Biochemist: The target is an IDEAL domain-containing protein from Bacillales: MYDYVSVYSDQHYSKKIRTEVIEAFFVETLHFERTSRLKFSKMICGELVTAKGISANQNGNYAFDTLDDVKEINLIEIDIPQASTGQMEDEIEEIVYAIAKEFSWIVDLRE

The starting nanobody, numbered sequentially rather than by an antibody scheme, is: DVQLVESGGGLVQPGGSLRLSCAYSGSTSGIRRVDWYRQAPGKERELVAGIFTDADTGADSTNYADSVKGRFTISRDSAKNTVYLQMNSLKPEDTAVYYCNALSLRRRGGGSYWGQGTQVTVSS

The two are predicted to dock like this:
């Protein structure tokens, strides 16, 4: 089981950012590869790190009525490989906090 | 493990200033991000300000809630393992318990760590 990091708009998941903005940021600024709509990957220290953009409800879960055509998101989840090193952890932190700074979002850890 | 201790809270009149400190100790080498949150009576805890230190350059990046931009300044003294929140032009709506939070993504000793909070009261 991988740990993951959540980066989200606010405690109520109330602010959303257009999908196009998020995808451009991941590809152009964070240098991820877009593997499909709102899904991204990047090799970091020999491990594949994956991320996805999500339109969540006020509790951080998917909104039933918005899952089919995600035009805006308020949550990004980044999967952390189990085989982590200090260098990898530094790079993931830089990525996570670049997202948080760009959008004024909150970071949380999940296991 | 990481311990955080907030200090510097108190009673101040509207328009006044306070400086909060968050001293962190323990396994601190992985702590790059420290945030200030606040919680007013009957309200939910909200992010106030955050500071992140770039691993490569050592430069700090900051972010603020809209409600405090221009009035509050977050800063970090890495040599003292302390983050500060300078609060100017205080208003009654700034009354809250202020908490610092540190997040470490390290597999060993990582996690989200909270202080016990310091009370700020802005009242005439």
């Amino acid at each position: 089981m991988y740990d993951y990091v959540s980066v989200y708009s606010d405690q109520h998941y109330s602010k959303k950012i257009r999908t196009e903005v998020i995808e451009a940021f991941f590809v152009e600024t964070l240098h991820f590869e877009r593997t499909s709509r709102l899904k991204f990957s990047k090799m970091i220290c020999g491990e594949l790190v994956t991320a996805k953009g999500i339109s969540a409800n006020q509790n951080g879960n998917y909104a039933f009525d918005t899952l089919d055509d995600v035009k805006e998101i308020n949550l990004i989840e980044i999967d952390i490989p189990q085989a982590s090193t200090g260098q990898m952890e530094d790079e993931i932190e830089e990525i996570v906090y670049a997202i948080a700074k760009e959008f004024s979002w909150i970071v949380d850890l999940r296991e | 493990d990481v311990q955080l201790v907030e200090s510097g809270g108190g009673l101040v009149q509207p328009g006044g200033s306070l400086r909060l400190s968050c001293a962190y100790s323990g396994s601190t080498s992985g702590i790059r991000r420290v945030d200030w949150y606040r919680q007013a009576p009957g309200k939910e805890r909200e992010l106030v300000a955050g500071i992140f230190t770039d691993a490569d350059t050592g430069a700090d990046s900051t972010n603020y809630a809209d409600s405090v931009k221009g009035r509050f300044t977050i800063s970090r003294d890495s040599a003292k393992n302390t983050v500060y929140l300078q609060m100017n032009s205080l208003k009654p709506e700034d009354t809250a318990v202020y908490y610092c939070n540190a997040l470490s993504l390290r597999r060993r000793g990582g996690g989200s760590y909270w202080g016990q909070g310091t009370q700020v009261t802005v009242s005439s």

Structural biologist: All structures and binding outcomes here are computed, not measured.

Biochemist: The binder's Leu105, in CDR3, rests against target Val5, Glu93 and Leu109, and its backbone hydrogen-bonds to Glu93. Is binding lost with L105K?

Structural biologist: Yes, predicted binding declines, and no reliable pose emerges. A charge probably suits this largely nonpolar patch poorly.

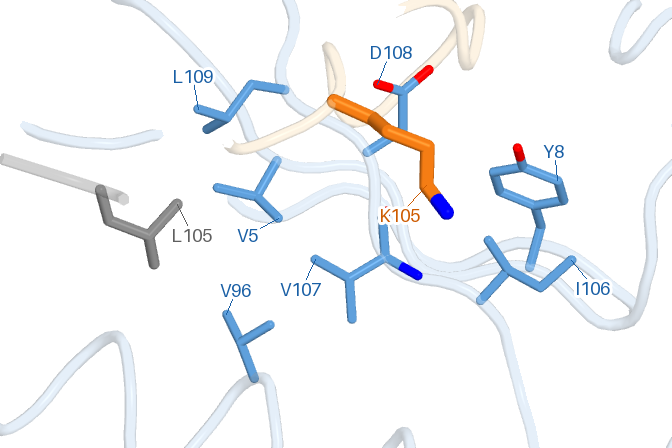
L105K overlaid on the earlier pose near target Val5 and Leu109, with the old side chain gray, the new orange and target residues blue. Only one of the repeated predictions is pictured each time, with dashes for its possible hydrogen bonds; the text counts only contacts that most of the models share.

Biochemist: Gly111 in CDR3 grazes target Leu109. Would the G111I mutant bind any differently?

Structural biologist: Yes, more weakly in the prediction, with its placement uncertain. There may be no room for isoleucine.

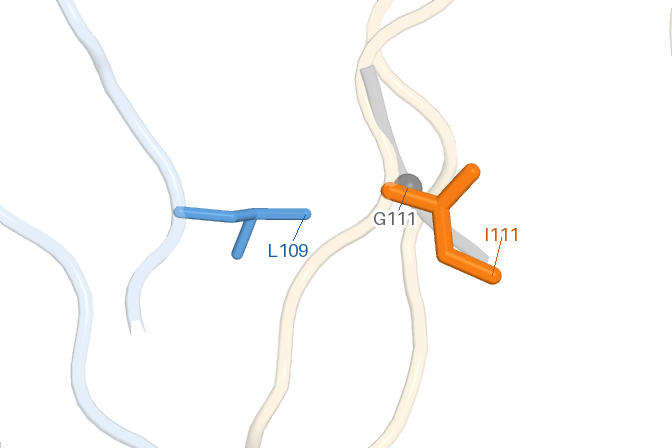
G111I overlaid beside target Leu109.

Biochemist: Asp54 in CDR2 sits near target Glu94, another acid. Is D54G enhancing, neutral or detrimental?

Structural biologist: Enhancing, as modelled. Glycine only brushes Glu94, so the gain likely reflects relief of charge repulsion. This becomes the best design so far.

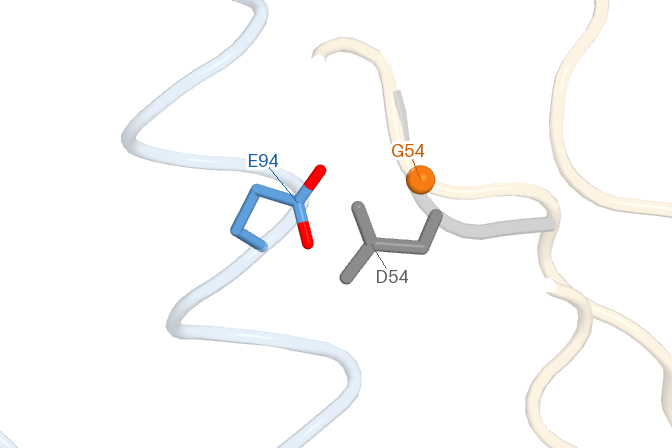
D54G beside target Glu94.

Biochemist: In that design, CDR2's Phe52 lies against target Glu93, Glu94 and Tyr97. Does F52V cost binding?

Structural biologist: Yes, predicted binding falls sharply, with no dependable pose. Valine is probably too short to replace the ring's contacts in this arrangement.

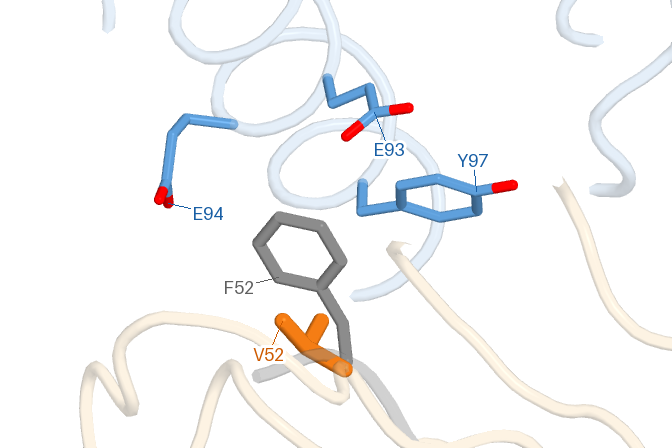
F52V overlaid near target Glu93, Glu94 and Tyr97.

Biochemist: The backbone of binder Leu105 now also hydrogen-bonds to target Tyr2. Would L105P, with F52L and G54L near target Glu94, change binding?

Structural biologist: Yes, it is predicted to be far weaker, and the pose is unresolved. Proline restricts the backbone and lacks an amide hydrogen, though any of the three mutations could be responsible.

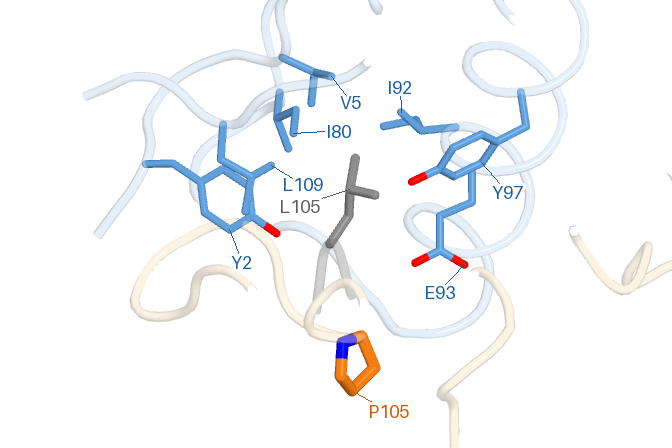
L105P overlaid near target Tyr2, Val5 and Glu93.

Biochemist: Binder Ala55 touches target Asp90 and Glu94. In CDR3, Leu103 meets target Val107 and Leu109, while Arg106 forms salt bridges with target Glu89 and Asp90. How would you classify A55L, L103D and R106A together?

Structural biologist: Strongly detrimental to predicted affinity, leaving no credible pose. Removing salt bridges and placing an acid against a nonpolar strand could both contribute.

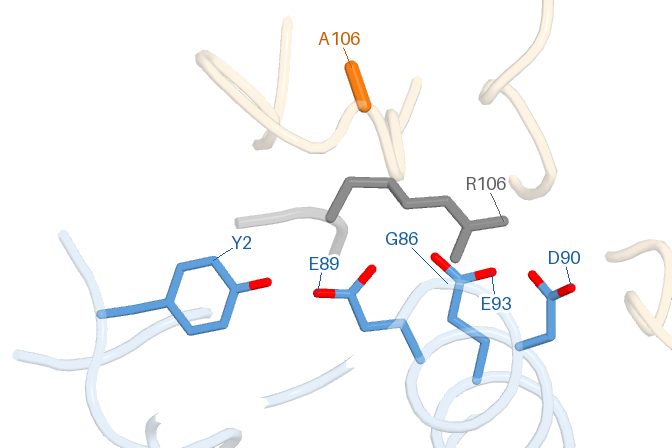
R106A overlaid near target Glu89 and Asp90.

Biochemist: Gly110 in CDR3 makes no consistent contact with the target. Is binding lost with G110I?

Structural biologist: Yes, modelled binding drops steeply, and no pose is trustworthy. Contacts don't explain this, but the loop may need a backbone shape that favors glycine.

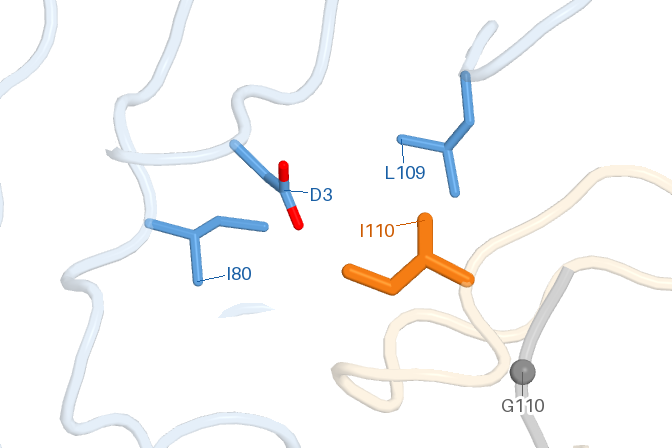
G110I near target Asp3, Ile80 and Leu109.

Biochemist: Binder Phe52, Leu105 and Arg106 all touch the target's acidic helix. Would a mutant with F52N, L105F and R106E bind differently?

Structural biologist: Yes, far more weakly by prediction, without a settled pose. Target Glu89 and Asp90 would plausibly repel the new glutamate, but its effect isn't isolated.

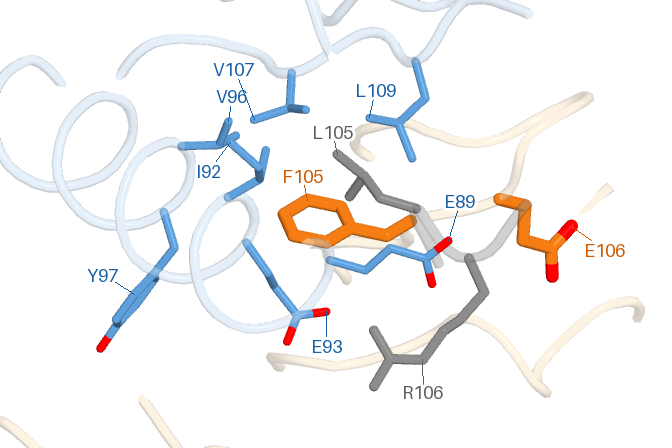
L105F and R106E near target Glu89, Glu93 and Val96.

Biochemist: In CDR1, Arg32 forms salt bridges with target Asp90, Glu93 and Glu94. Binder Arg33 and Phe52 both lean on target Tyr97. How do R32M, R33Q and F52V rate together?

Structural biologist: Strongly enhancing in the prediction, making this the best design so far. The pose shifts: Met32 lies against target Val96 and Tyr97, Gln33 hydrogen-bonds to the backbone of target Val107, and Val52 meets target Ala100. Binder Leu105 gains target Val96 but loses its hydrogen bond to Glu93.

F52V is harmful alone, so its effect apparently depends on the CDR1 mutations. Together they may trade salt bridges for a closer nonpolar fit.

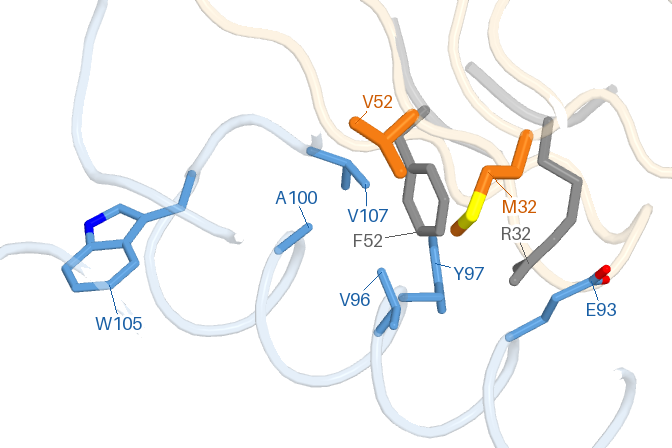
R32M and F52V near target Val96, Tyr97 and Ala100, with the old binder laid onto the new pose.

Biochemist: In this pose, CDR1's Gly30 skims target Glu93. CDR3's Arg107 touches target Ile80 and hydrogen-bonds to Tyr2, Pro81, Ser84 and Glu89. Do G30A and R107P, with L105I at the nonpolar patch, reduce binding?

Structural biologist: Yes, predicted binding declines greatly, with no clear placement. Proline cannot reproduce arginine's hydrogen bonds, which may be part of the reason.

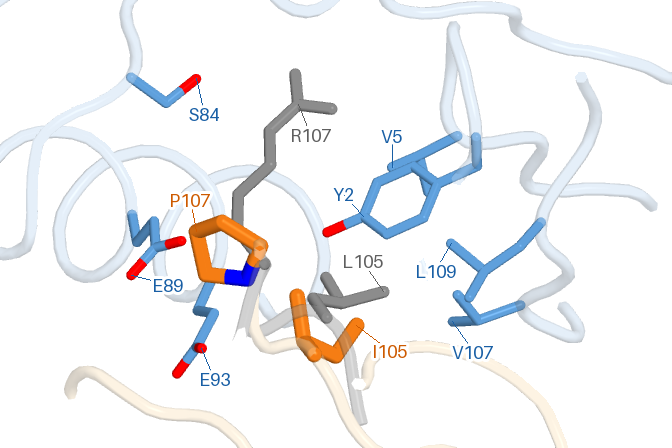
L105I and R107P overlaid near target Val5, Ser84 and Glu89.

Biochemist: Binder Val52 meets target Ala100, Leu103 covers target Val107 and Leu109, and Arg106 now pairs with target Glu89, Asp90 and Glu93. Would V52W, L103Y and R106H alter binding?

Structural biologist: Yes, it is expected to be much weaker, and no pose is convincing. The larger rings may crowd the interface, and mostly neutral histidine is a poor substitute for arginine among acids.

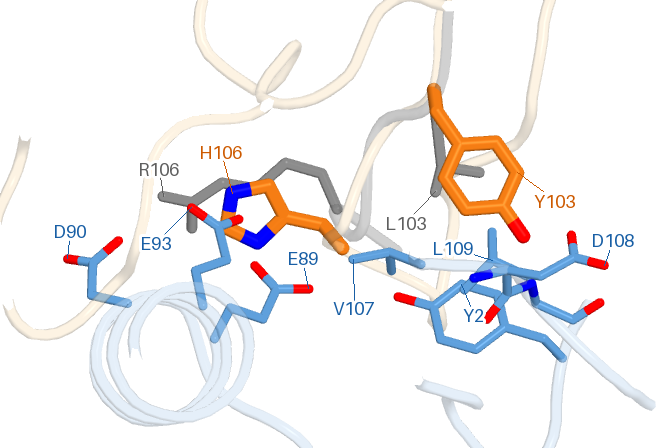
R106H and L103Y overlaid near target Glu89, Asp90 and Val107.

Biochemist: Binder Gly110 still has no stable contact. How would you classify G110I in the shifted design?

Structural biologist: Again strongly detrimental as modelled, with no reliable pose. The repeat suggests a requirement of the loop itself.

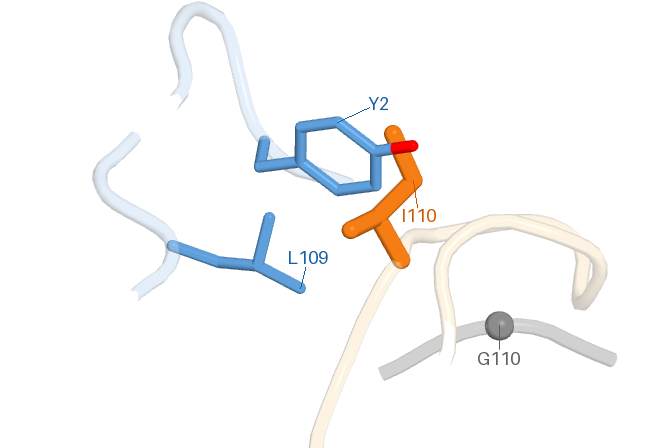
G110I overlaid near target Tyr2 and Leu109.

Biochemist: Binder Gly30 and Gly54 lightly touch target Glu93 and Tyr97 respectively, while Leu105 occupies the nonpolar patch. Is binding lost with G30H, G54M and L105V?

Structural biologist: Yes, the predicted loss is large and the placement uncertain. Valine may underfill the patch, or the glycine replacements may strain their loops.

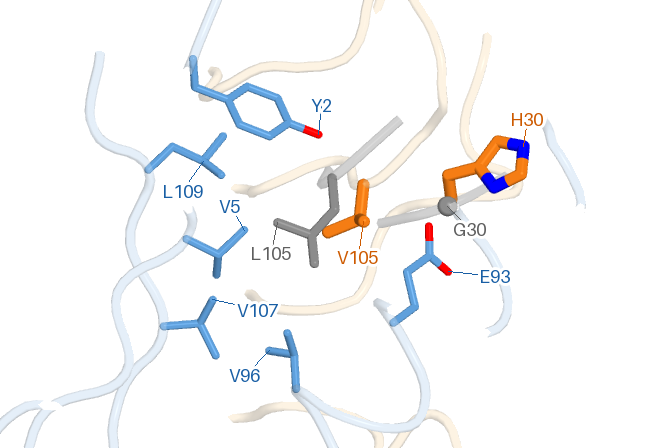
L105V and G30H overlaid near target Val5, Glu93 and Val96.

Biochemist: Binder Gly54 borders target Tyr97, and Arg106 and Arg107 engage the acidic helix and the loop before it. Would G54I, R106H and R107S make a difference?

Structural biologist: Yes, computed binding is far weaker, with no dependable pose. Losing both arginines is a plausible cause, although G54I may contribute.

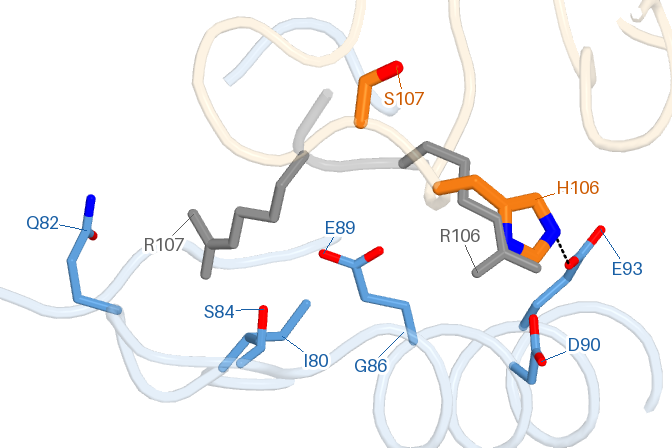
R107S and R106H near target Ser84, Glu89 and Asp90.

Biochemist: Asp35, at the end of CDR1, makes no lasting target contact. Is D35V enhancing, neutral or detrimental?

Structural biologist: Strongly enhancing by prediction, so it joins the best design so far. Valine has no lasting contact either, but binder Val52 gains target Tyr97, and framework Asn63 hydrogen-bonds to the backbone of target Ser9 and Ser104. The effect seems indirect: removing a possibly buried charge may help the binding face settle.

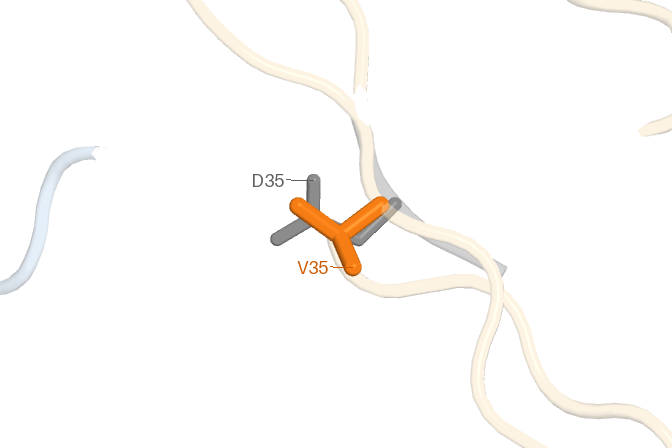
D35V, with no target residue close enough to draw.

Biochemist: Binder Gln33 hydrogen-bonds to target Val107, Gly54 grazes target Tyr97, and Arg106 pairs with the helix's acids. Do Q33L, G54A and R106I cost binding?

Structural biologist: Yes, predicted binding falls greatly, and the pose is unresolved. Nonpolar side chains cannot supply that hydrogen bond or those salt bridges, which probably matters.

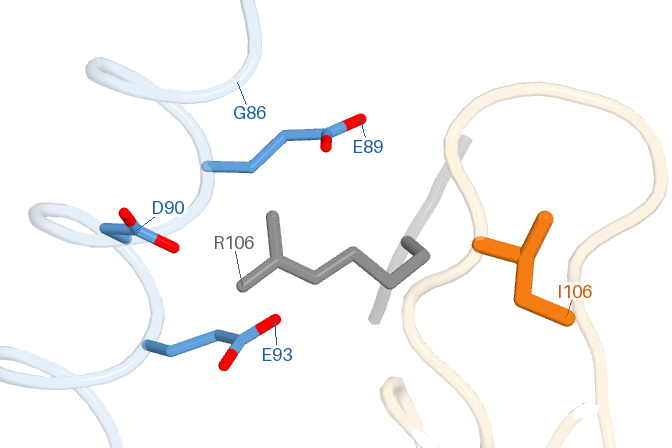
R106I overlaid near target Glu89, Asp90 and Glu93.

Biochemist: With binder Gly54 beside target Tyr97, and Leu103 and Leu105 sharing target Leu109, would G54S, L103F and L105W change binding?

Structural biologist: Yes, it is modelled as weaker. Ser54 hydrogen-bonds to target Glu94, Phe103 meets target Val107 and Asp108, and Trp105 reaches target Ile80 and Ile92. However, binder Val52 loses its packing against Tyr97, and hydrogen bonds from Ala59 to target Tyr97 and Arg107 to target Tyr2 disappear. The bulkier rings may displace neighboring contacts.

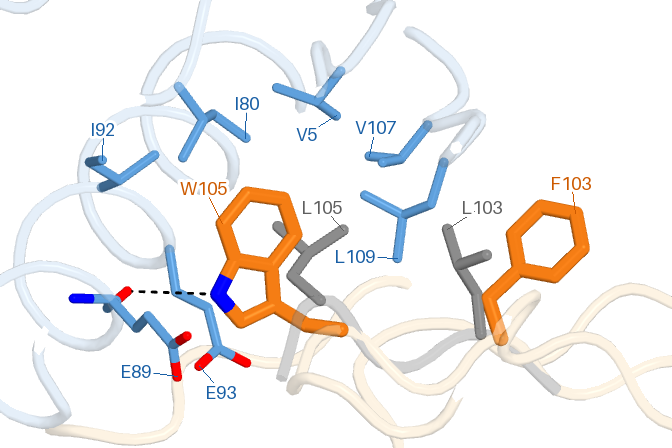
L105W and L103F near target Ile80, Ile92 and Val107.

Biochemist: Which design is best overall?

Structural biologist: The one carrying R32M, R33Q, D35V, F52V and D54G, which has a confidently modelled interface and far better predicted binding than the start: DVQLVESGGGLVQPGGSLRLSCAYSGSTSGIMQVVWYRQAPGKERELVAGIVTGADTGADSTNYADSVKGRFTISRDSAKNTVYLQMNSLKPEDTAVYYCNALSLRRRGGGSYWGQGTQVTVSS

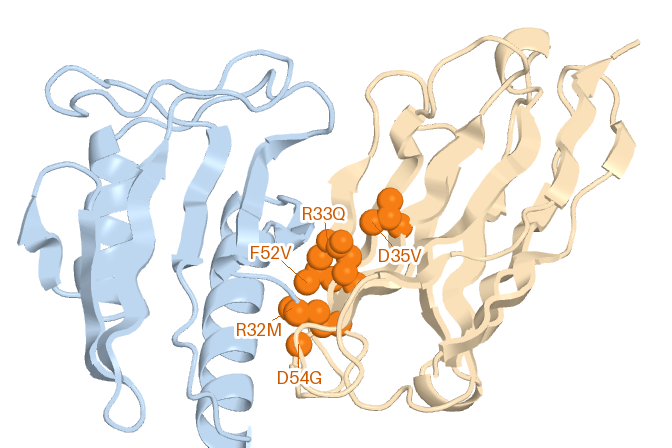
The final complex, with the target pale blue, the binder pale orange and the mutated side chains as orange spheres.

Biochemist: What does this target want from a binder?

Structural biologist: The predictions favor moderately sized nonpolar side chains: binder Leu103 and Leu105 on the patch around target Val5, Val107 and Leu109, and Met32 and Val52 along target Val96, Tyr97 and Ala100. Met32 and Val52 are favored as a set with Gln33, which hydrogen-bonds to the target's backbone.

They also favor keeping binder Arg106 against target Glu89, Asp90 and Glu93, and Arg107 as a hydrogen-bond donor nearby, although neither is mutated alone. Framework Arg45, Leu47, Ser61, Asn63 and Asp66 extend the interface.

They argue against aspartate at binder positions 35 and 54, lysine at 105, and bulky isoleucine in place of Gly110 or Gly111. Every combination with an aromatic ring at 103 or 105 also lowers predicted binding.